The target was the putative 5'(3')-deoxyribonucleotidase of Staphylococcus epidermidis.

Target sequence: MTRQRIAIDMDEVLADTLGAVVKAVNERADLNIKMESLNGKKLKHMIPEHEGLVMDILKEPGFFRNLDVMPHAQEVVKQLNEHYDIYIATAAMDVPTSFHDKYEWLLEYFPFLDPQHFVFCGRKNIILADYLIDDNPKQLEIFEGKSIMFTASHNVYEHRFERVSGWRDVKNYFNSIEK

Starting nanobody (VHH), numbered sequentially along the chain: QVQLQESGGGLVQPGSSLRLSCAASGFTDNDYHSHWVRQAPGKGPEWVSIINNEGDFINYATSVKGRFSISRDNPSKTLYLQMNSLRPEDSAVYYCAREDVGNSDLEDGGDGSKYRGQGTQVTVSS

A model of the two together, with the target as the first chain:
Amino acid sequence: MTRQRIAIDMDEVLADTLGAVVKAVNERADLNIKMESLNGKKLKHMIPEHEGLVMDILKEPGFFRNLDVMPHAQEVVKQLNEHYDIYIATAAMDVPTSFHDKYEWLLEYFPFLDPQHFVFCGRKNIILADYLIDDNPKQLEIFEGKSIMFTASHNVYEHRFERVSGWRDVKNYFNSIEK
Amino acid sequence: QVQLQESGGGLVQPGSSLRLSCAASGFTDNDYHSHWVRQAPGKGPEWVSIINNEGDFINYATSVKGRFSISRDNPSKTLYLQMNSLRPEDSAVYYCAREDVGNSDLEDGGDGSKYRGQGTQVTVSS
């Protein structure tokens, strides 16, 4: 029997990227945007006078290198790696300057993963995997395996996919199907 | 095929009003955010206004706030921009644009799903 494959998104799944962007926007534009105000909205629409600021932050060298890891992500991914082939799939084509930072970030915080399984691509449906854990409904809808939606502020009103609220929910999901 | 078509531009005097329209075809639902963007000769694009898919979140650039009003008619799939108290600095090609509600801020630019029409010229001159 071949081991099943789980593809896992980085931003908003493994890394708290939106929290870092909101902090940077608040500091640079002298604003006080709260994370809870972003439910069902996009940050860029809240700051029309600062067009391009979000993208400028994303393009800065070191931005992706210094992201916080999502709660319990390291523990749960390590446990899953004992029974599944884990792939990291990140869609960062508009920010190609992030690739090196993301690679080094993954090596530091997920050193038990095989770097040959890191995939930097635009459309994740080219990845032959049994599961995709991602916050982006556009990626989940084109994926041909089992789509699992990781909760993020922009997707709170989405209903089409199996939803997990965090890494403890991911652990419970896979424990329920392993037995 | 998804297509957007702007109309309603023209040559007007300062202080005048214009109403721009954006007709959409090829969309099957209303699950998108709608924008107006403008571009003056020799300048980069400037975001003007947004209305979300539900119509309950609207925002404007400071340069037009209080003078411009965005609205949408979901049954006809038409977006409007009412422009009052026009100034010479409002002269530009105006584009409507749409973006899917499901994309995050972090992946919007890489997705390439944003649609934009050919534009309509607004010229404000005495």
């Amino acid at each position: 029997m071949t081991r099943q494959r789980i593809a896992i998104d980085m931003d908003e799944v493994l890394a708290d990227t939106l929290g870092a962007v909101v902090k940077a926007v608040n500091e640079r534009a002298d604003l006080n945007i709260k994370m809870e105000s972003l439910n069902g909205k996009k940050l860029k629409h809240m700051i029309p006078e600062h067009e391009g600021l979000v993208m400028d932050i994303l393009k800065e060298p070191g931005f992706f290198r210094n992201l916080d890891v999502m709660p319990h992500a390291q523990e749960v991914v390590k446990q899953l790696n004992e029974h599944y082939d884990i792939y990291i799939a990140t869609a960062a084509m508009d920010v190609p300057t992030s690739f090196h930072d993301k690679y080094e970030w993954l090596l530091e915080y997920f050193p038990f993963l095989d770097p040959q399984h890191f995939v930097f691509c635009g459309r994740k449906n080219i990845i032959l995997a049994d599961y995709l854990i991602d916050d982006n409904p556009k990626q989940l809808e084109i994926f041909e395996g089992k789509s699992i939606m990781f909760t993020a502020s922009h997707n709170v009103y989405e209903h089409r996919f199996e939803r997990v609220s965090g890494w403890r929910d991911v652990k419970n999901y896979f424990n329920s199907i392993e037995k | 095929q998804v297509q957007l078509q702007e109309s309603g531009g023209g040559l007007v005097q300062p202080g005048s009003s214009l109403r721009l329209s954006c007709a959409a075809s090829g969309f099957t639902d209303n699950d998108y955010h709608s924008h107006w963007v403008r571009q003056a000769p020799g300048k980069g694009p400037e975001w003007v206004s947004i209305i979300n898919n539900e119509g309950d979140f609207i925002n404007y650039a400071t340069s037009v706030k209080g003078r411009f009003s965005i609205s949408r008619d979901n049954p006809s799939k038409t977006l409007y921009l009412q422009m009052n108290s026009l100034r010479p600095e409002d002269s530009a090609v105006y584009y409507c644009a749409r973006e899917d509600v499901g994309n995050s801020d972090l992946e919007d630019g890489g997705d390439g799903s944003k649609y934009r029409g050919q534009g309509t010229q607004v010229t404000v001159s005495s």

All structures and binding effects here were predicted by computation, and none was measured in an experiment.

## Trial 1: D105A

For the D105A variant, the predicted strength of binding stayed as poor as that of the starting design. The mutation replaced an acidic side chain in the binder's CDR3 loop with a methyl group. Neither version could be placed reliably on the target, so there were no contacts to compare, and the starting design remained the running best.

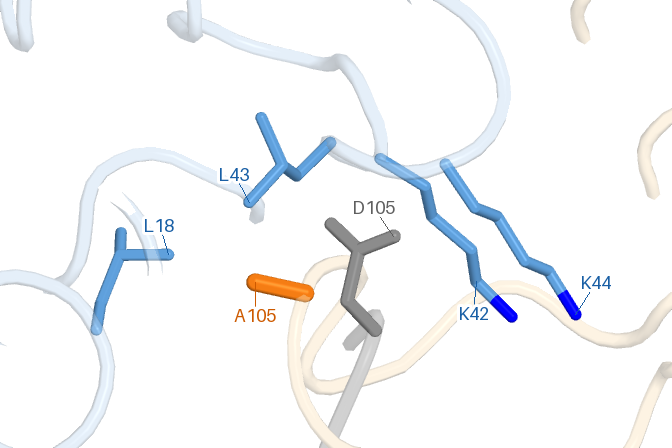
D105A, with the old side chain in gray, the new one in orange, and target Leu18, Lys42, Leu43 and Lys44 in blue. Throughout, dashed lines are the polar contacts of just the one model drawn; the text goes by what most predictions agree on, which may be fewer bonds.

## Trial 2: S104T

The S104T variant looked, in the prediction, like neither a better nor a worse binder than the running best. Threonine kept the hydroxyl of CDR3 Ser104 and added a methyl branch. The binder still lacked a credible binding mode, and the mutation was dropped.

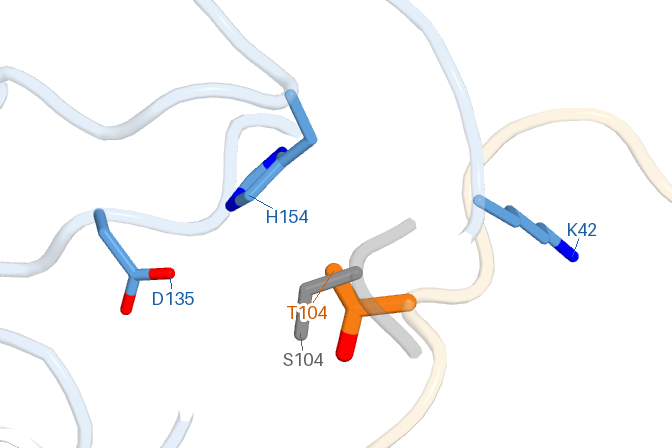
S104T, shown with target Lys42, Asp135 and His154.

## Trial 3: D108F

The binder with D108F matched the running best in its poor predicted binding. Exchanging a CDR3 carboxylate for an aromatic ring offered more nonpolar surface, but no dependable interface emerged. Asp108 was retained.

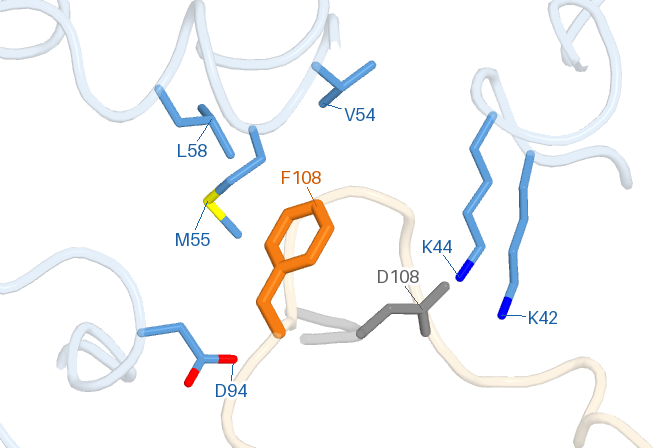
D108F, shown with target Lys42, Lys44, Val54, Met55, Leu58 and Asp94.

## Trial 4: G102V

With G102V applied, modelled binding to the target remained just as poor. Valine restricts the backbone more than glycine does, but any stiffening of CDR3 left the binder's position unresolved. The mutation was not kept.

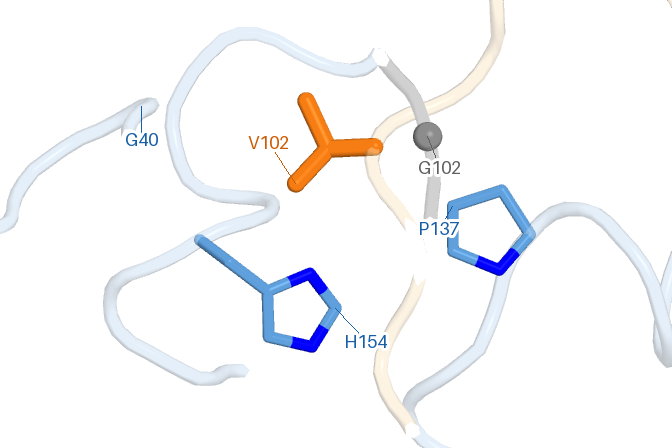
G102V, shown with target Gly40, Pro137 and His154.

## Trial 5: D111V

For the D111V variant, the computed strength of binding stayed about the same. This removed a negative charge farther along CDR3, with no trustworthy contacts either before or after. The starting design was still the running best.

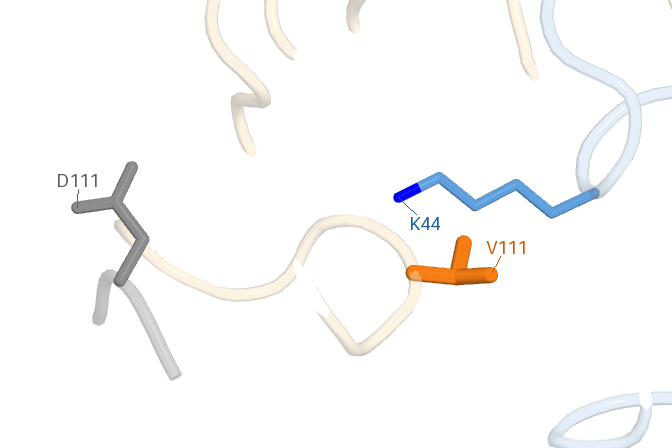
D111V, shown with target Lys44 and the old binder laid onto the new pose.

## Trial 6: G102V and G109R

The variant with G102V and G109R looked like neither a stronger nor a weaker predicted binder than the running best. Two CDR3 glycines gained side chains, one branched and one positively charged. The arrangement of the complex remained uncertain, and both mutations were discarded.

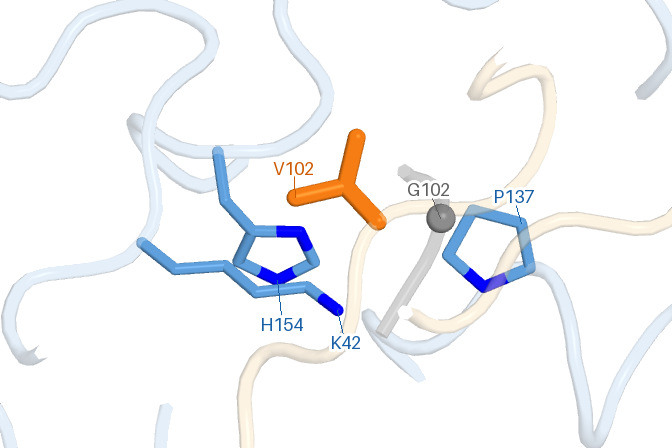
The G102V site, shown with target Lys42, Pro137 and His154.

## Trial 7: S104N and D105V

The binder with S104N and D105V was predicted to outbind the running best by a wide margin. A defined interface now appeared. In CDR3, Asn104 lay against target Leu18, Lys42 and His154 and hydrogen-bonded to the backbone of target Lys41 and Leu43. Its neighbor Val105 nestled against Val21, Leu43 and Val54, all in helices of the target.

Plausibly, the amide anchored the loop to the target backbone while valine filled a hydrophobic patch unsuited to aspartate. Removing that charge with D105A had not been enough, nor had threonine at 104. Neither new mutation was tested alone, so the credit belonged to the pair, and both were carried forward in the new running best.

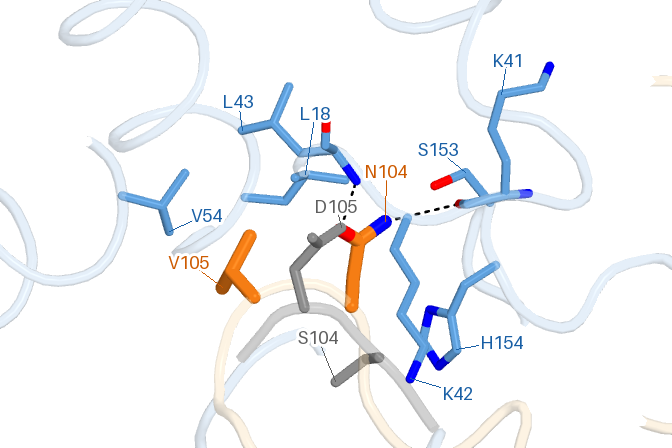
S104N and D105V, shown with target Leu18, Lys41, Lys42, Leu43, Val54 and His154.

## Trial 8: D56S

With D56S applied, predicted binding to the target was sharply reduced. Asp56, in CDR2, had rested against target Tyr157 and formed a hydrogen bond with it. With serine, the binder no longer had a reliable placement. The shorter, neutral side chain may have been unable to reproduce the carboxylate's bond, and Asp56 was kept.

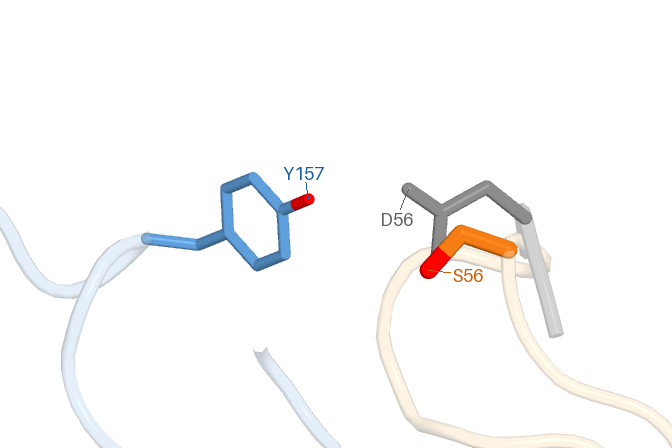
D56S, shown with target Tyr157.

## Trial 9: D56F

For the D56F variant, the modelled strength of binding shrank greatly. Phe56 touched target Tyr157 and also Gly40, but the hydrogen bond to the tyrosine was gone. Binder Glu54 lost its contact with target Tyr157, and binder Glu99 its close packing with target Lys42. In CDR1, Asp31 gained a salt bridge to target Lys138 and traded one like-charged target neighbor, Glu158, for another, Glu141.

Taken with D56S, this suggested that position 56 depended on aspartate's polar interaction, which nonpolar contact could not replace. The mutation was rejected.

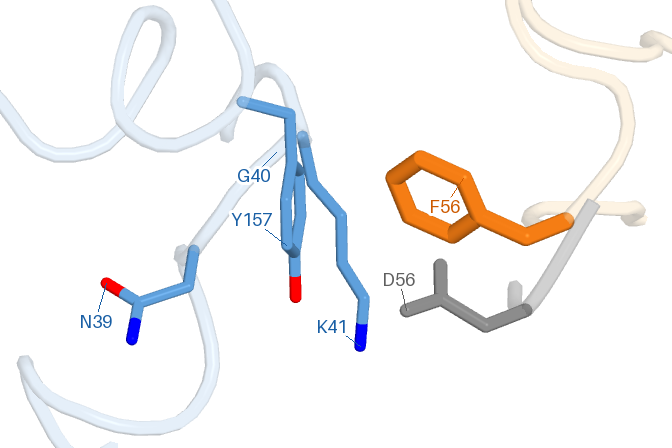
D56F, shown with target Asn39, Gly40, Lys41 and Tyr157.

## Trial 10: E54W

The E54W variant looked like a far worse binder than the running best in the prediction. In CDR2, Glu54 had leaned on target Tyr157, and tryptophan reached both that residue and target Gly40. However, binder Asp56 lost its hydrogen bond and packing with Tyr157, binder Asp100 lost its packing with target Lys138, and binder Asp31 came near the like charge of target Glu141.

A new contact between binder His35 and target His45, and a hydrogen bond from binder Asn103 to target Asp135, evidently did not compensate. The bulky indole probably shifted CDR2 out of its earlier fit. The running best was unchanged.

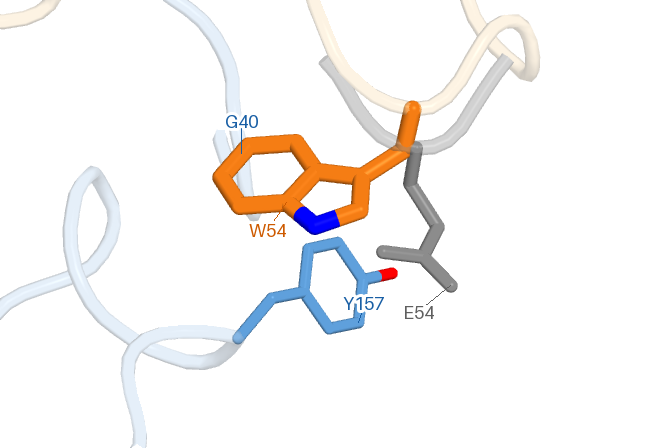
E54W, shown with target Gly40 and Tyr157.

## Trial 11: N103W

The binder with N103W was predicted to underperform the running best severely. Asn103, in CDR3, had contacted target Asn136 while its backbone hydrogen-bonded to target Lys42. Tryptophan left no well-defined complex, perhaps because the loop could not house so large a ring while staying close to the target. Asn103 stayed.

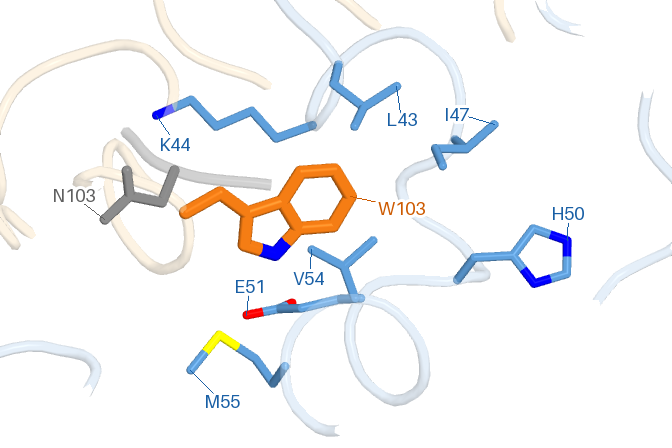
N103W, with the old binder laid onto the new pose, shown with target Leu43, Lys44, Ile47, His50, Glu51, Val54 and Met55.

## Trial 12: N52T and F57E

With N52T and F57E applied, binding to the target was expected to be much weaker. In CDR2, Asn52 had hydrogen-bonded to the backbone of target Gly40, and Phe57 had lain across target Lys41, His45 and Met46. The double mutant could not be positioned with any certainty.

Threonine may have been too short for the hydrogen bond, and glutamate a poor substitute for an aromatic face, but the two effects could not be separated. Neither mutation was retained.

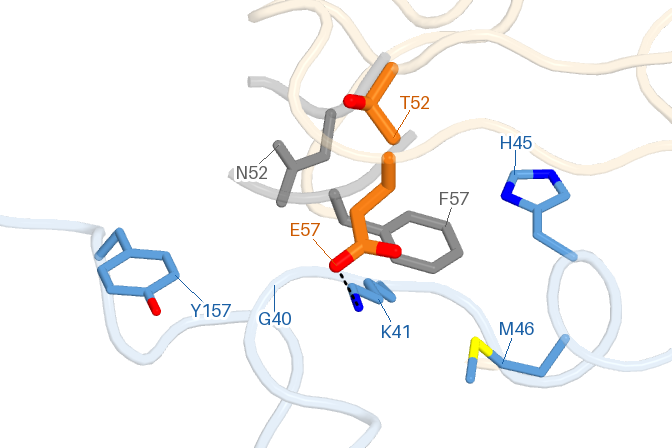
N52T and F57E, shown with target Gly40, Lys41, His45, Met46 and Tyr157.

## Trial 13: E54G

For the E54G variant, the predicted strength of binding grew slightly. Gly54 only grazed target Tyr157, against which glutamate had rested, but binder Asn53 now met that tyrosine. Removing the side chain may have let CDR2 settle more comfortably, a reading consistent with the loss on adding tryptophan here. E54G joined S104N and D105V in the running best.

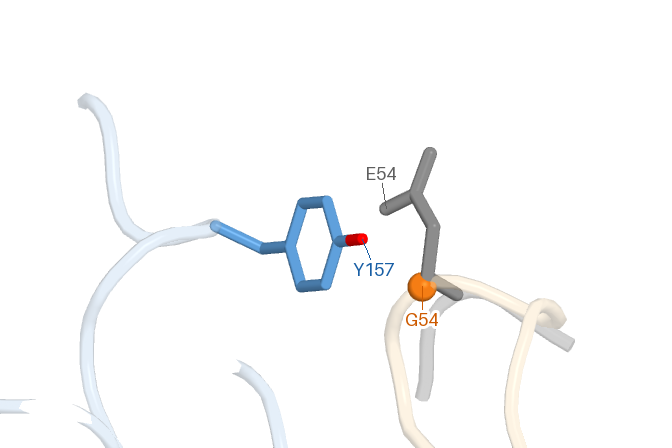
E54G, shown with target Tyr157.

## Trial 14: G102N

The G102N variant looked like a much poorer predicted binder than the running best. The backbone of CDR3 Gly102 had hydrogen-bonded to target His154, and with asparagine the binding mode became uncertain. This stretch may have needed glycine's small size or backbone freedom. The earlier G102V trials could not test that idea, since they began from a design with no settled interface. Gly102 was kept.

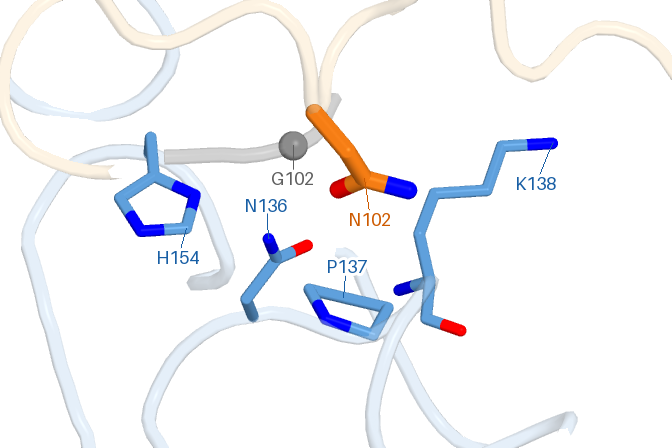
G102N, shown with target Asn136, Pro137, Lys138 and His154.

## Trial 15: N53V

The binder with N53V was predicted to outbind the running best by a small margin. Val53 sat against target Tyr157, as asparagine had at this CDR2 position, so the contacts alone did not explain the gain. A nonpolar side chain may simply have suited the aromatic ring better. The mutation was carried forward.

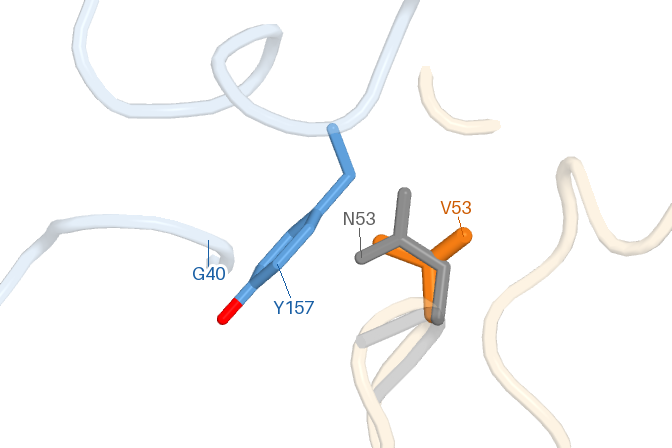
N53V, shown with target Gly40 and Tyr157.

## The resulting design

The overall best carried N53V, E54G, S104N and D105V. It was predicted to bind far better than the starting design, although confidence in its interface was only moderate.

Final sequence: QVQLQESGGGLVQPGSSLRLSCAASGFTDNDYHSHWVRQAPGKGPEWVSIINVGGDFINYATSVKGRFSISRDNPSKTLYLQMNSLRPEDSAVYYCAREDVGNNVLEDGGDGSKYRGQGTQVTVSS

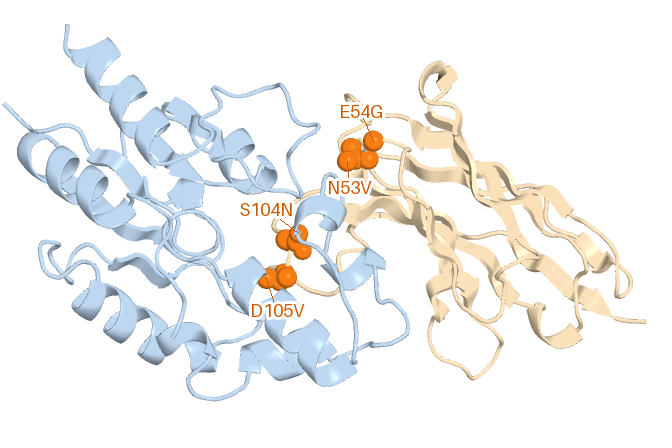
The whole final complex, with the target in pale blue, the binder in pale orange and the side chains that differ from the start as orange spheres.

In CDR3, the predictions favored an amide at 104 for the backbone of target Lys41 and Leu43, paired with a compact hydrophobic side chain at 105 for target Val21, Leu43 and Val54. Binder Leu106 extended the nonpolar contact to target Leu58 and Phe64. Acidic binder residues formed salt bridges with target lysines: Glu99 with Lys42 and Lys44, Asp100 with Lys138, and Glu107 with Lys42. Neither Leu106 nor these acids was mutated, so their importance remained untested.

In CDR2, the predictions favored valine at 53, glycine at 54 and a hydrogen-bonding aspartate at 56, arranged around target Tyr157. They also favored keeping the pair of Asn52, for the backbone of target Gly40, and aromatic Phe57, for target Lys41, His45 and Met46. The changes they counted against were serine or phenylalanine at 56, tryptophan at 54 or 103, asparagine at 102, and N52T combined with F57E.